Scientist: The target is a BolA family transcriptional regulator from Gammaproteobacteria.

Its sequence: MLAQEVETRIKTKLQDAEVKVEGEDCSFAVVVLSESFRGMPVVRRQQTVLAAFSDVLQTGELHALSVKAHTPEEWRSFQQGSLTQIEM

The starting design, a 66-residue minibinder: SLREMRAIRRGFMPMLRTLVEDFAEEVRRGRASRRDVEDFIELIREQTSIFIGLMRRARAELAAAQ

Predicted structure:
Amino acid sequence: MLAQEVETRIKTKLQDAEVKVEGEDCSFAVVVLSESFRGMPVVRRQQTVLAAFSDVLQTGELHALSVKAHTPEEWRSFQQGSLTQIEM
Amino acid sequence: SLREMRAIRRGFMPMLRTLVEDFAEEVRRGRASRRDVEDFIELIREQTSIFIGLMRRARAELAAAQ
């Protein structure tokens, strides 16, 4: 499974999302930034993103997806407060 | 297919860690409702079931190749 397909699937589910994808082959880590996450519990954010991959997770085309799901505001705050951070 | 099994575990463990750490922070901040806890447990169950299925398939493929 390609990183471009990972990004495309997320953006189809969350059309306003900014997506950063890391990893190769069958396991990826994503940072997903969307205003739609505002007020949404973390578990629901995780469910929302992972739901876009249920078929490929079942077949093994995707082994695992690590998800960081935040609003753009939350993400900016994290980057200001961290000595080690992933750029977006 | 020992490499495939290792790759599946390598991908699963960080994913699980992220789920647990993010939810634990919500609990620590007092932001996790009873519904959120139930949803978290179900999410963990679903991802673990997928992982077990992938491991079983990879193990079966290894056995068939020997």

Where is the site?

Colleague: The binder's two helices lie against the target's helical surface around V42, V43 and Q46, the loop residue H63, and the strand that follows it. All structures and binding outcomes here come from prediction, not measurement.

Scientist: Binder Q47 only grazes target L50 and L57. Is there a binding penalty from Q47H?

Colleague: None; it's a predicted gain, and this design becomes the reference, the running best that further mutations build on. H47 rests against target L50, while binder M15 gains target L50 and A64. The flat ring may fit this nonpolar patch more snugly.

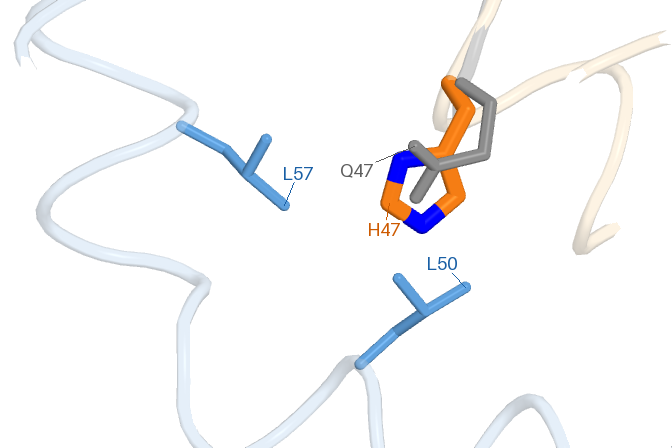
Q47H beside target L50 and L57, with the old side chain gray, the new one orange and target residues blue. Each close-up shows one of several predicted models, with close polar atoms joined by dashes; the text counts only contacts that most of the models share.

Scientist: Binder M15 touches target L50, A64 and L65, with a backbone hydrogen bond to S66. Binder V20 has no steady contact, and H47 meets target L50. Do M15Q, V20I and H47Q make a better or worse binder?

Colleague: A worse one, as predicted. Q15 hydrogen-bonds to the target's L65 backbone but leaves L50, which binder Q47 still touches. Losing methionine's nonpolar contact may matter, but the three effects aren't separated.

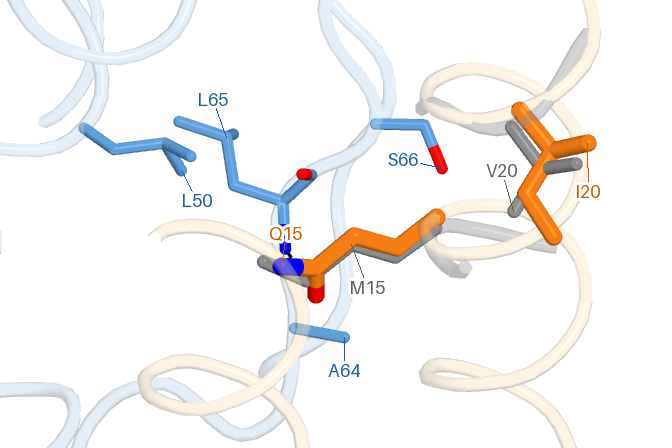
M15Q and V20I, with target L50, A64, L65 and S66.

Scientist: Binder L2 has no steady contact, M15 spans target L50 and the strand, and binder F40 brushes target V43. If built, would a design with L2S, M15Q and F40H beat the reference?

Colleague: Probably not; it's predicted to fall far short. The pose shifts, Q15 hydrogen-bonds to target Q46 and the V67 backbone, and H40 settles on target V43. Binder D22 loses its salt bridge to target K68, so the rearrangement may cost more than it supplies.

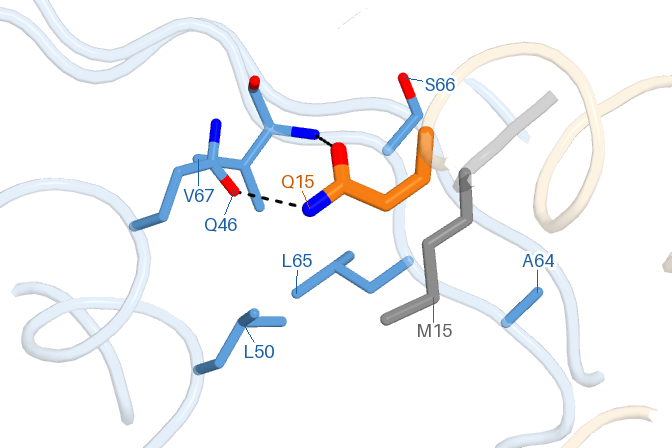
M15Q, with target Q46, L50 and A64 through V67.

Scientist: Leucine would keep M15's place by target L50 and the strand nonpolar. Any penalty from M15L?

Colleague: Yes, a large predicted penalty. L15 only skims target L65 and S66, and the backbone hydrogen bond is gone. Branched leucine probably can't fit where the longer, flexible methionine does.

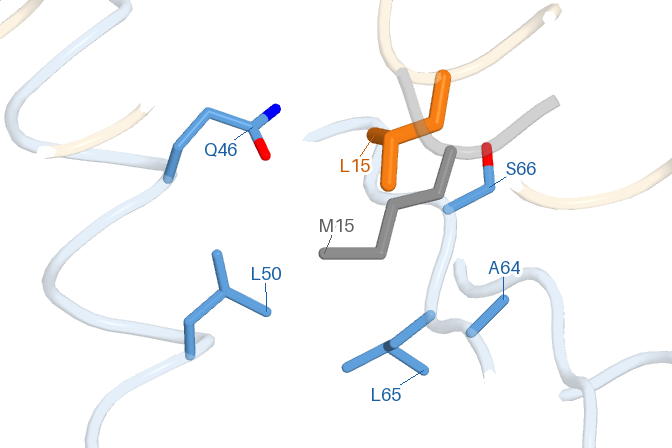
M15L, with target Q46, L50 and A64 through S66.

Scientist: Does M15Q alone, at that same patch, make the binder better or worse?

Colleague: Worse, by prediction. Q15 lies along target A64, L65 and S66 and hydrogen-bonds to the L65 backbone, but loses L50. Unbranched glutamine seems to follow the strand, while its polar tip suits L50 less well.

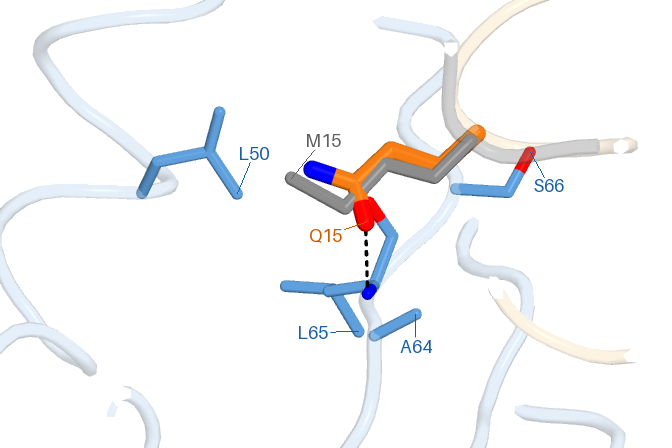
M15Q, with target L50, A64, L65 and S66.

Scientist: Binder I8 leans on target H63. Would an I8L design outbind the reference?

Colleague: Probably not; they're predicted to be about even, so I8 stays. L8 still meets H63, and a similar nonpolar side chain appears adequate in this design.

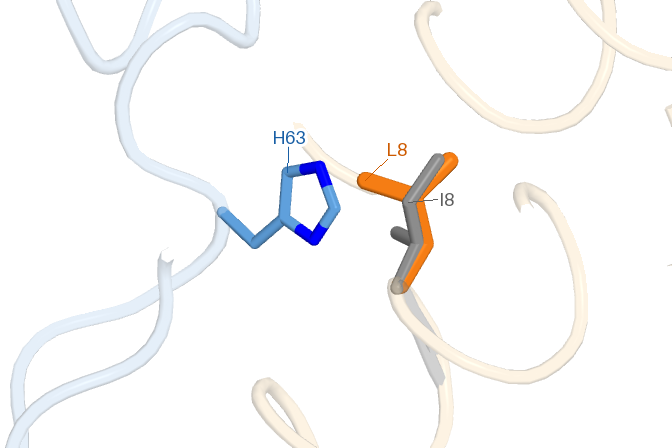
I8L beside target H63.

Scientist: Binder L19 touches target Q46. Binder D22 touches target V42 and forms a salt bridge with K68, while binder E25 has no steady partner. Any penalty from L19F, D22E and E25R together?

Colleague: None; predicted binding improves, and this is the new reference. F19 covers target Q46 and L50, E22 hydrogen-bonds to target H70, and R25 lies against target F78. Binder F23, F40 and L43 also close around target V43. The larger side chains plausibly reach more surface, though no single mutation can take the credit.

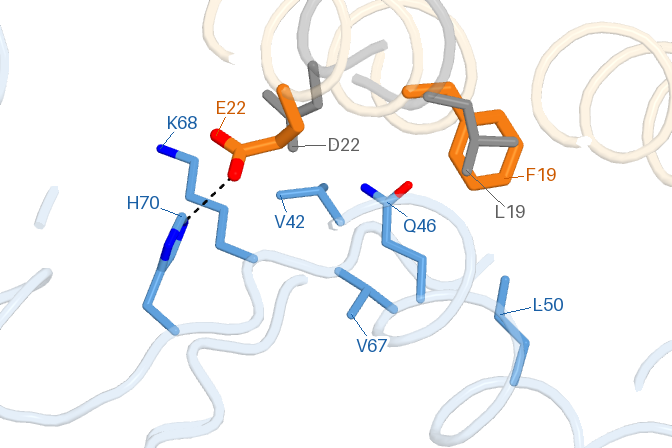
D22E and L19F, with target V42, Q46, L50, K68 and H70.

Scientist: Binder A7 has only glancing contact with target S27 and H63. Is the binder better or worse with A7S?

Colleague: Neither; predicted binding stays comparable, and A7 remains. The new hydroxyl hydrogen-bonds to target D25 and H63, perhaps merely replacing bonds to water.

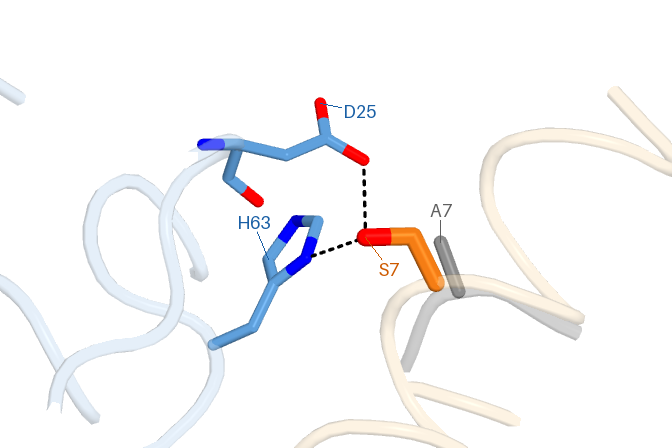
A7S beside target D25 and H63.

Scientist: Binder D36 sits against target P41. Assuming a D36F design were built, would it beat the reference?

Colleague: Probably not; its expected binding is far weaker. F36 meets target V42 and V43, but binder F23 loses V43, binder R25 loses target F78, and binder E22 switches from target H70 to Q46. The bulky ring may displace the first helix from its partners.

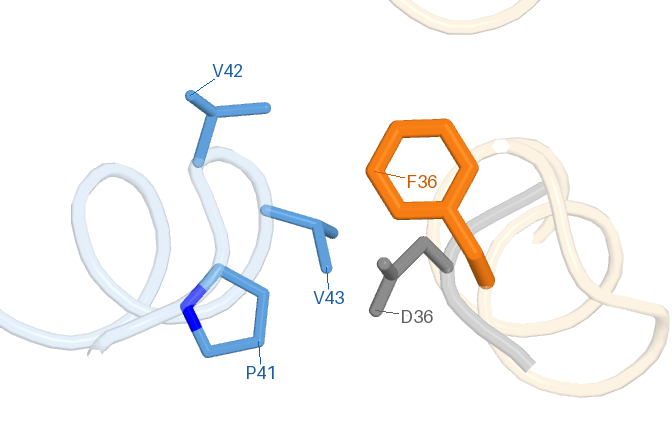
D36F beside target P41, V42 and V43.

Scientist: Binder M15 holds the target's strand and L50, binder R29 grazes target F78, and binder L43 touches target V43. Any penalty from M15D, R29H and L43P?

Colleague: Yes, a large predicted one, with no reliable pose to inspect. A charge in a nonpolar patch and a proline within a helix are both plausible causes.

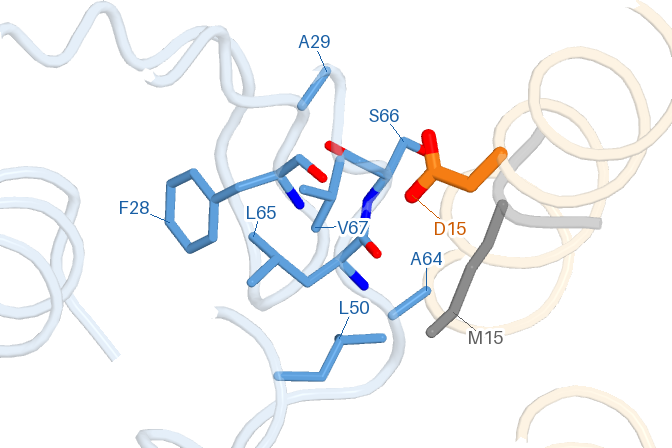
M15D laid onto the earlier design's pose, with target L50 and A64 through V67.

Scientist: Besides M15 at the strand, binder R25 touches target F78 and binder F40 touches target V43. Better or worse with M15Q, R25E and F40H?

Colleague: Neither; modelled binding is comparable, and the reference stands. Q15 trades target L50 for a hydrogen bond to the L65 backbone, E25 leaves F78, and H40 scarcely reaches V43. Binder P14 gains a backbone hydrogen bond to target S66, which may compensate. Binder F19 on target L50 might also make glutamine easier to tolerate now.

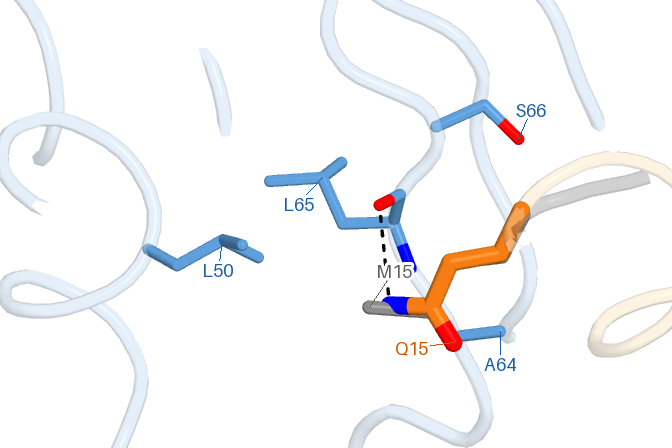
M15Q, with target L50 and A64 through S66.

Scientist: Binder A7 grazes target H63, binder I8 rests on it, and binder I41 has no steady contact. Would A7S, I8L and I41R together beat the reference?

Colleague: Probably not; predicted binding falls far short, and the binder's placement is uncertain. Arginine might disturb the binder's own packing, but I8L hasn't been seen alone in this reference.

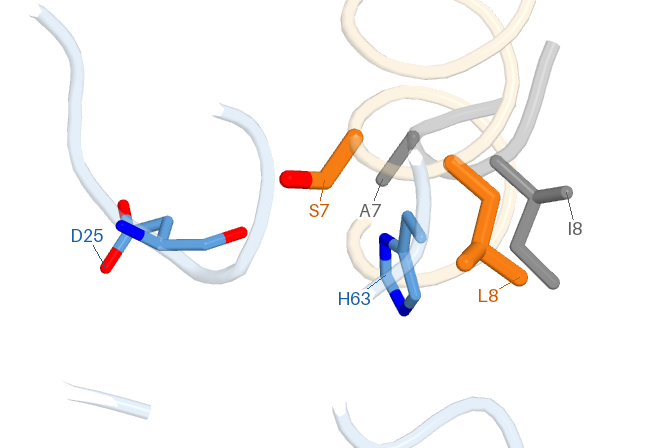
A7S and I8L laid onto the earlier design's pose, with target D25 and H63.

Scientist: Then is there a penalty from I8L alone, at that contact with target H63?

Colleague: Yes, a large predicted penalty, and no dependable pose. The same mutation is neutral in the previous reference, and the contacts don't explain the difference. Tolerance in one design need not transfer to another.

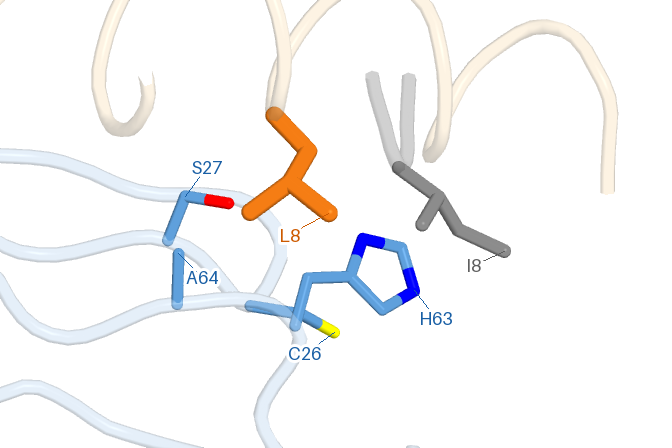
I8L laid onto the earlier design's pose, with target C26, S27, H63 and A64.

Scientist: Binder E22 hydrogen-bonds to target H70. Does E22S give a better or worse binder?

Colleague: A far worse one in the prediction, with no settled arrangement. Serine is probably too short for H70, and it removes a negative charge near target K68.

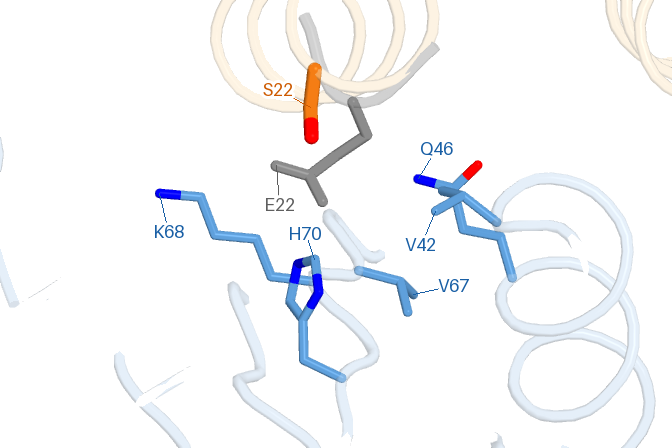
E22S laid onto the earlier design's pose, with target V42, Q46, K68 and H70.

Scientist: Binder T18 lightly brushes target Q46, S66, V67 and K68. Would a T18Y design bind better than the reference?

Colleague: Probably not; it's expected to be much weaker, and its pose is unresolved. Light contact needn't mean spare room, and tyrosine may crowd the strand.

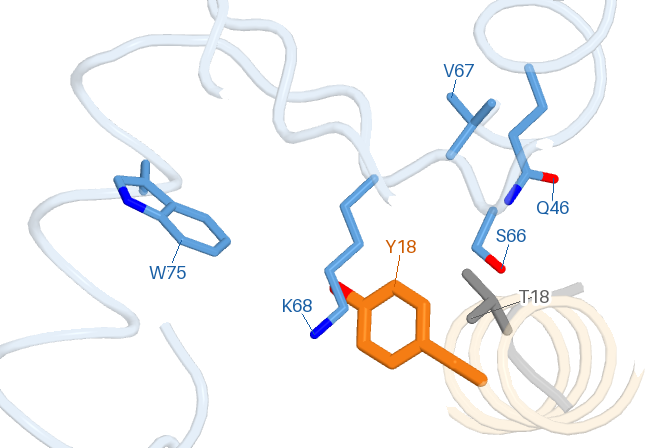
T18Y laid onto the earlier design's pose, with target Q46, S66, V67, K68 and W75.

Scientist: Binder E22, H47 and I50 meet target H70, L50 and Q58, respectively. Any penalty from E22F, H47Y and I50M?

Colleague: Yes, a heavy computed penalty, leaving no trustworthy contacts. Phenylalanine can't make glutamate's hydrogen bond, and the larger rings may crowd the interface, but the blame can't be divided.

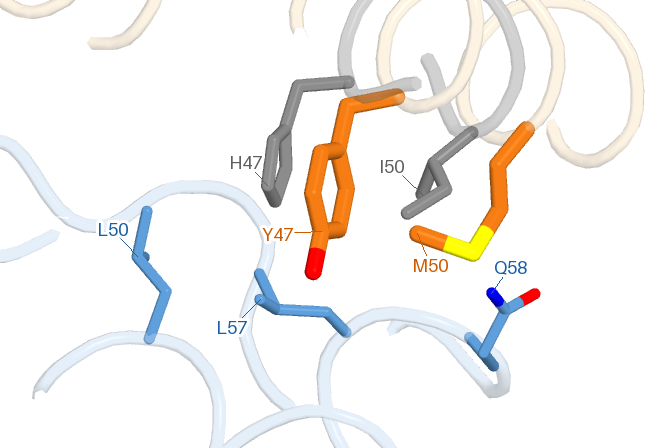
I50M and H47Y laid onto the earlier design's pose, with target L50, L57 and Q58.

Scientist: Binder F19 covers target Q46 and L50. Better or worse with F19K?

Colleague: Predicted binding is far worse, without a clear pose. Lysine probably gives up the ring's packing and puts a charge against nonpolar L50.

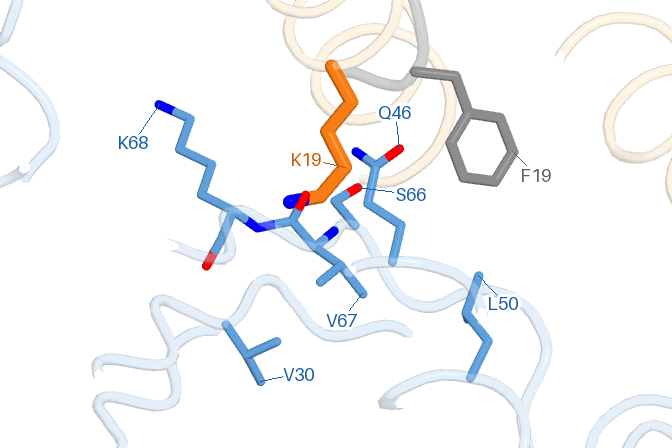
F19K laid onto the earlier design's pose, with target Q46, L50 and S66 through K68.

Scientist: Binder M15 lies on the target's strand. Binder E26 touches target P41 and V42 and hydrogen-bonds to V42's backbone, while binder R57 bonds to target Q58's backbone. Would M15K, E26I and R57T beat the reference?

Colleague: Probably not; the design falls far short in predicted binding and can't be placed reliably. Lysine may bury a charge, isoleucine has no side-chain hydrogen bond to offer, and threonine may lack arginine's reach.

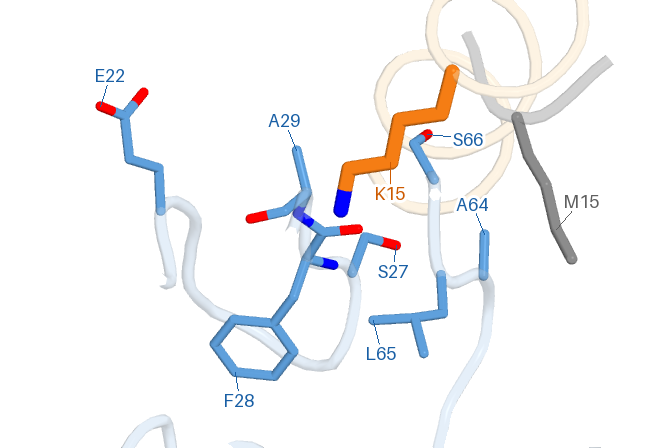
M15K laid onto the earlier design's pose, with target S27 through A29 and A64 through S66.

Scientist: Binder E22, E26 and R57 hydrogen-bond to target H70, V42 and Q58, respectively. Any penalty from E22L, E26I and R57D?

Colleague: Yes, a large predicted one, with no convincing pose. All three bonds are probably lost, though their separate costs are unknown. The reference stays.

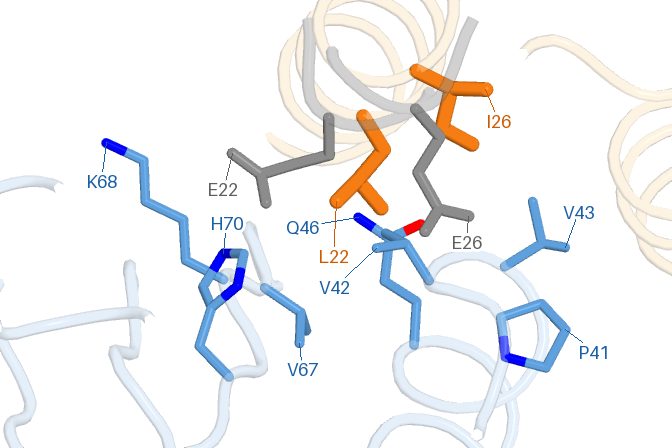
E22L and E26I laid onto the earlier design's pose, with target P41, V42, K68 and H70.

Scientist: Which design is best overall?

Colleague: The one carrying Q47H, L19F, D22E and E25R. Its predicted binding is far better than the start's, and its interface is modelled with confidence.

Its sequence: SLREMRAIRRGFMPMLRTFVEEFAREVRRGRASRRDVEDFIELIREHTSIFIGLMRRARAELAAAQ

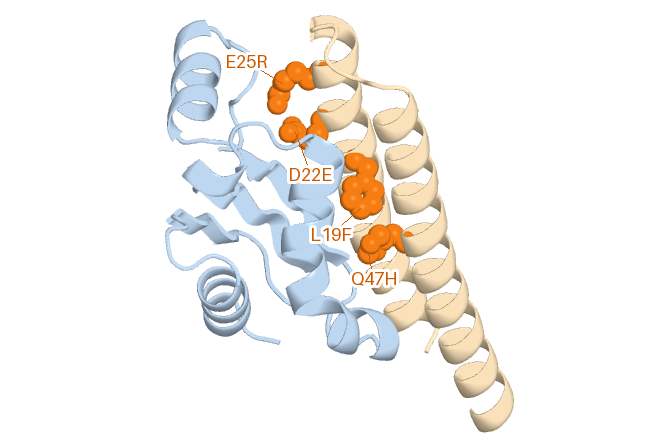
The whole final complex, with the target pale blue, the binder pale orange and side chains that differ from the start as orange spheres.

Scientist: What does this target want from a binder?

Colleague: The predictions favor covering target L50 with a flexible methionine at binder position 15, which also lies along the strand, an aromatic ring at 19 and histidine at 47. Binder F23, F40 and L43 supply nonpolar packing around target V43, and binder I8 meets target H63. Around these, they favor long polar side chains: binder E22 reaching target H70, and binder E26 and R57 reaching the target's backbone, though those last two change only in combinations.

They disfavor leucine at binder position 15, lysine at 19, serine at 22, and bulky rings at 18 or 36. Charges at 15 and a helical proline look risky too, but appear only alongside other mutations. Extra hydrogen bonds needn't improve predicted binding, and even a swap as mild as I8L needs checking in each new design.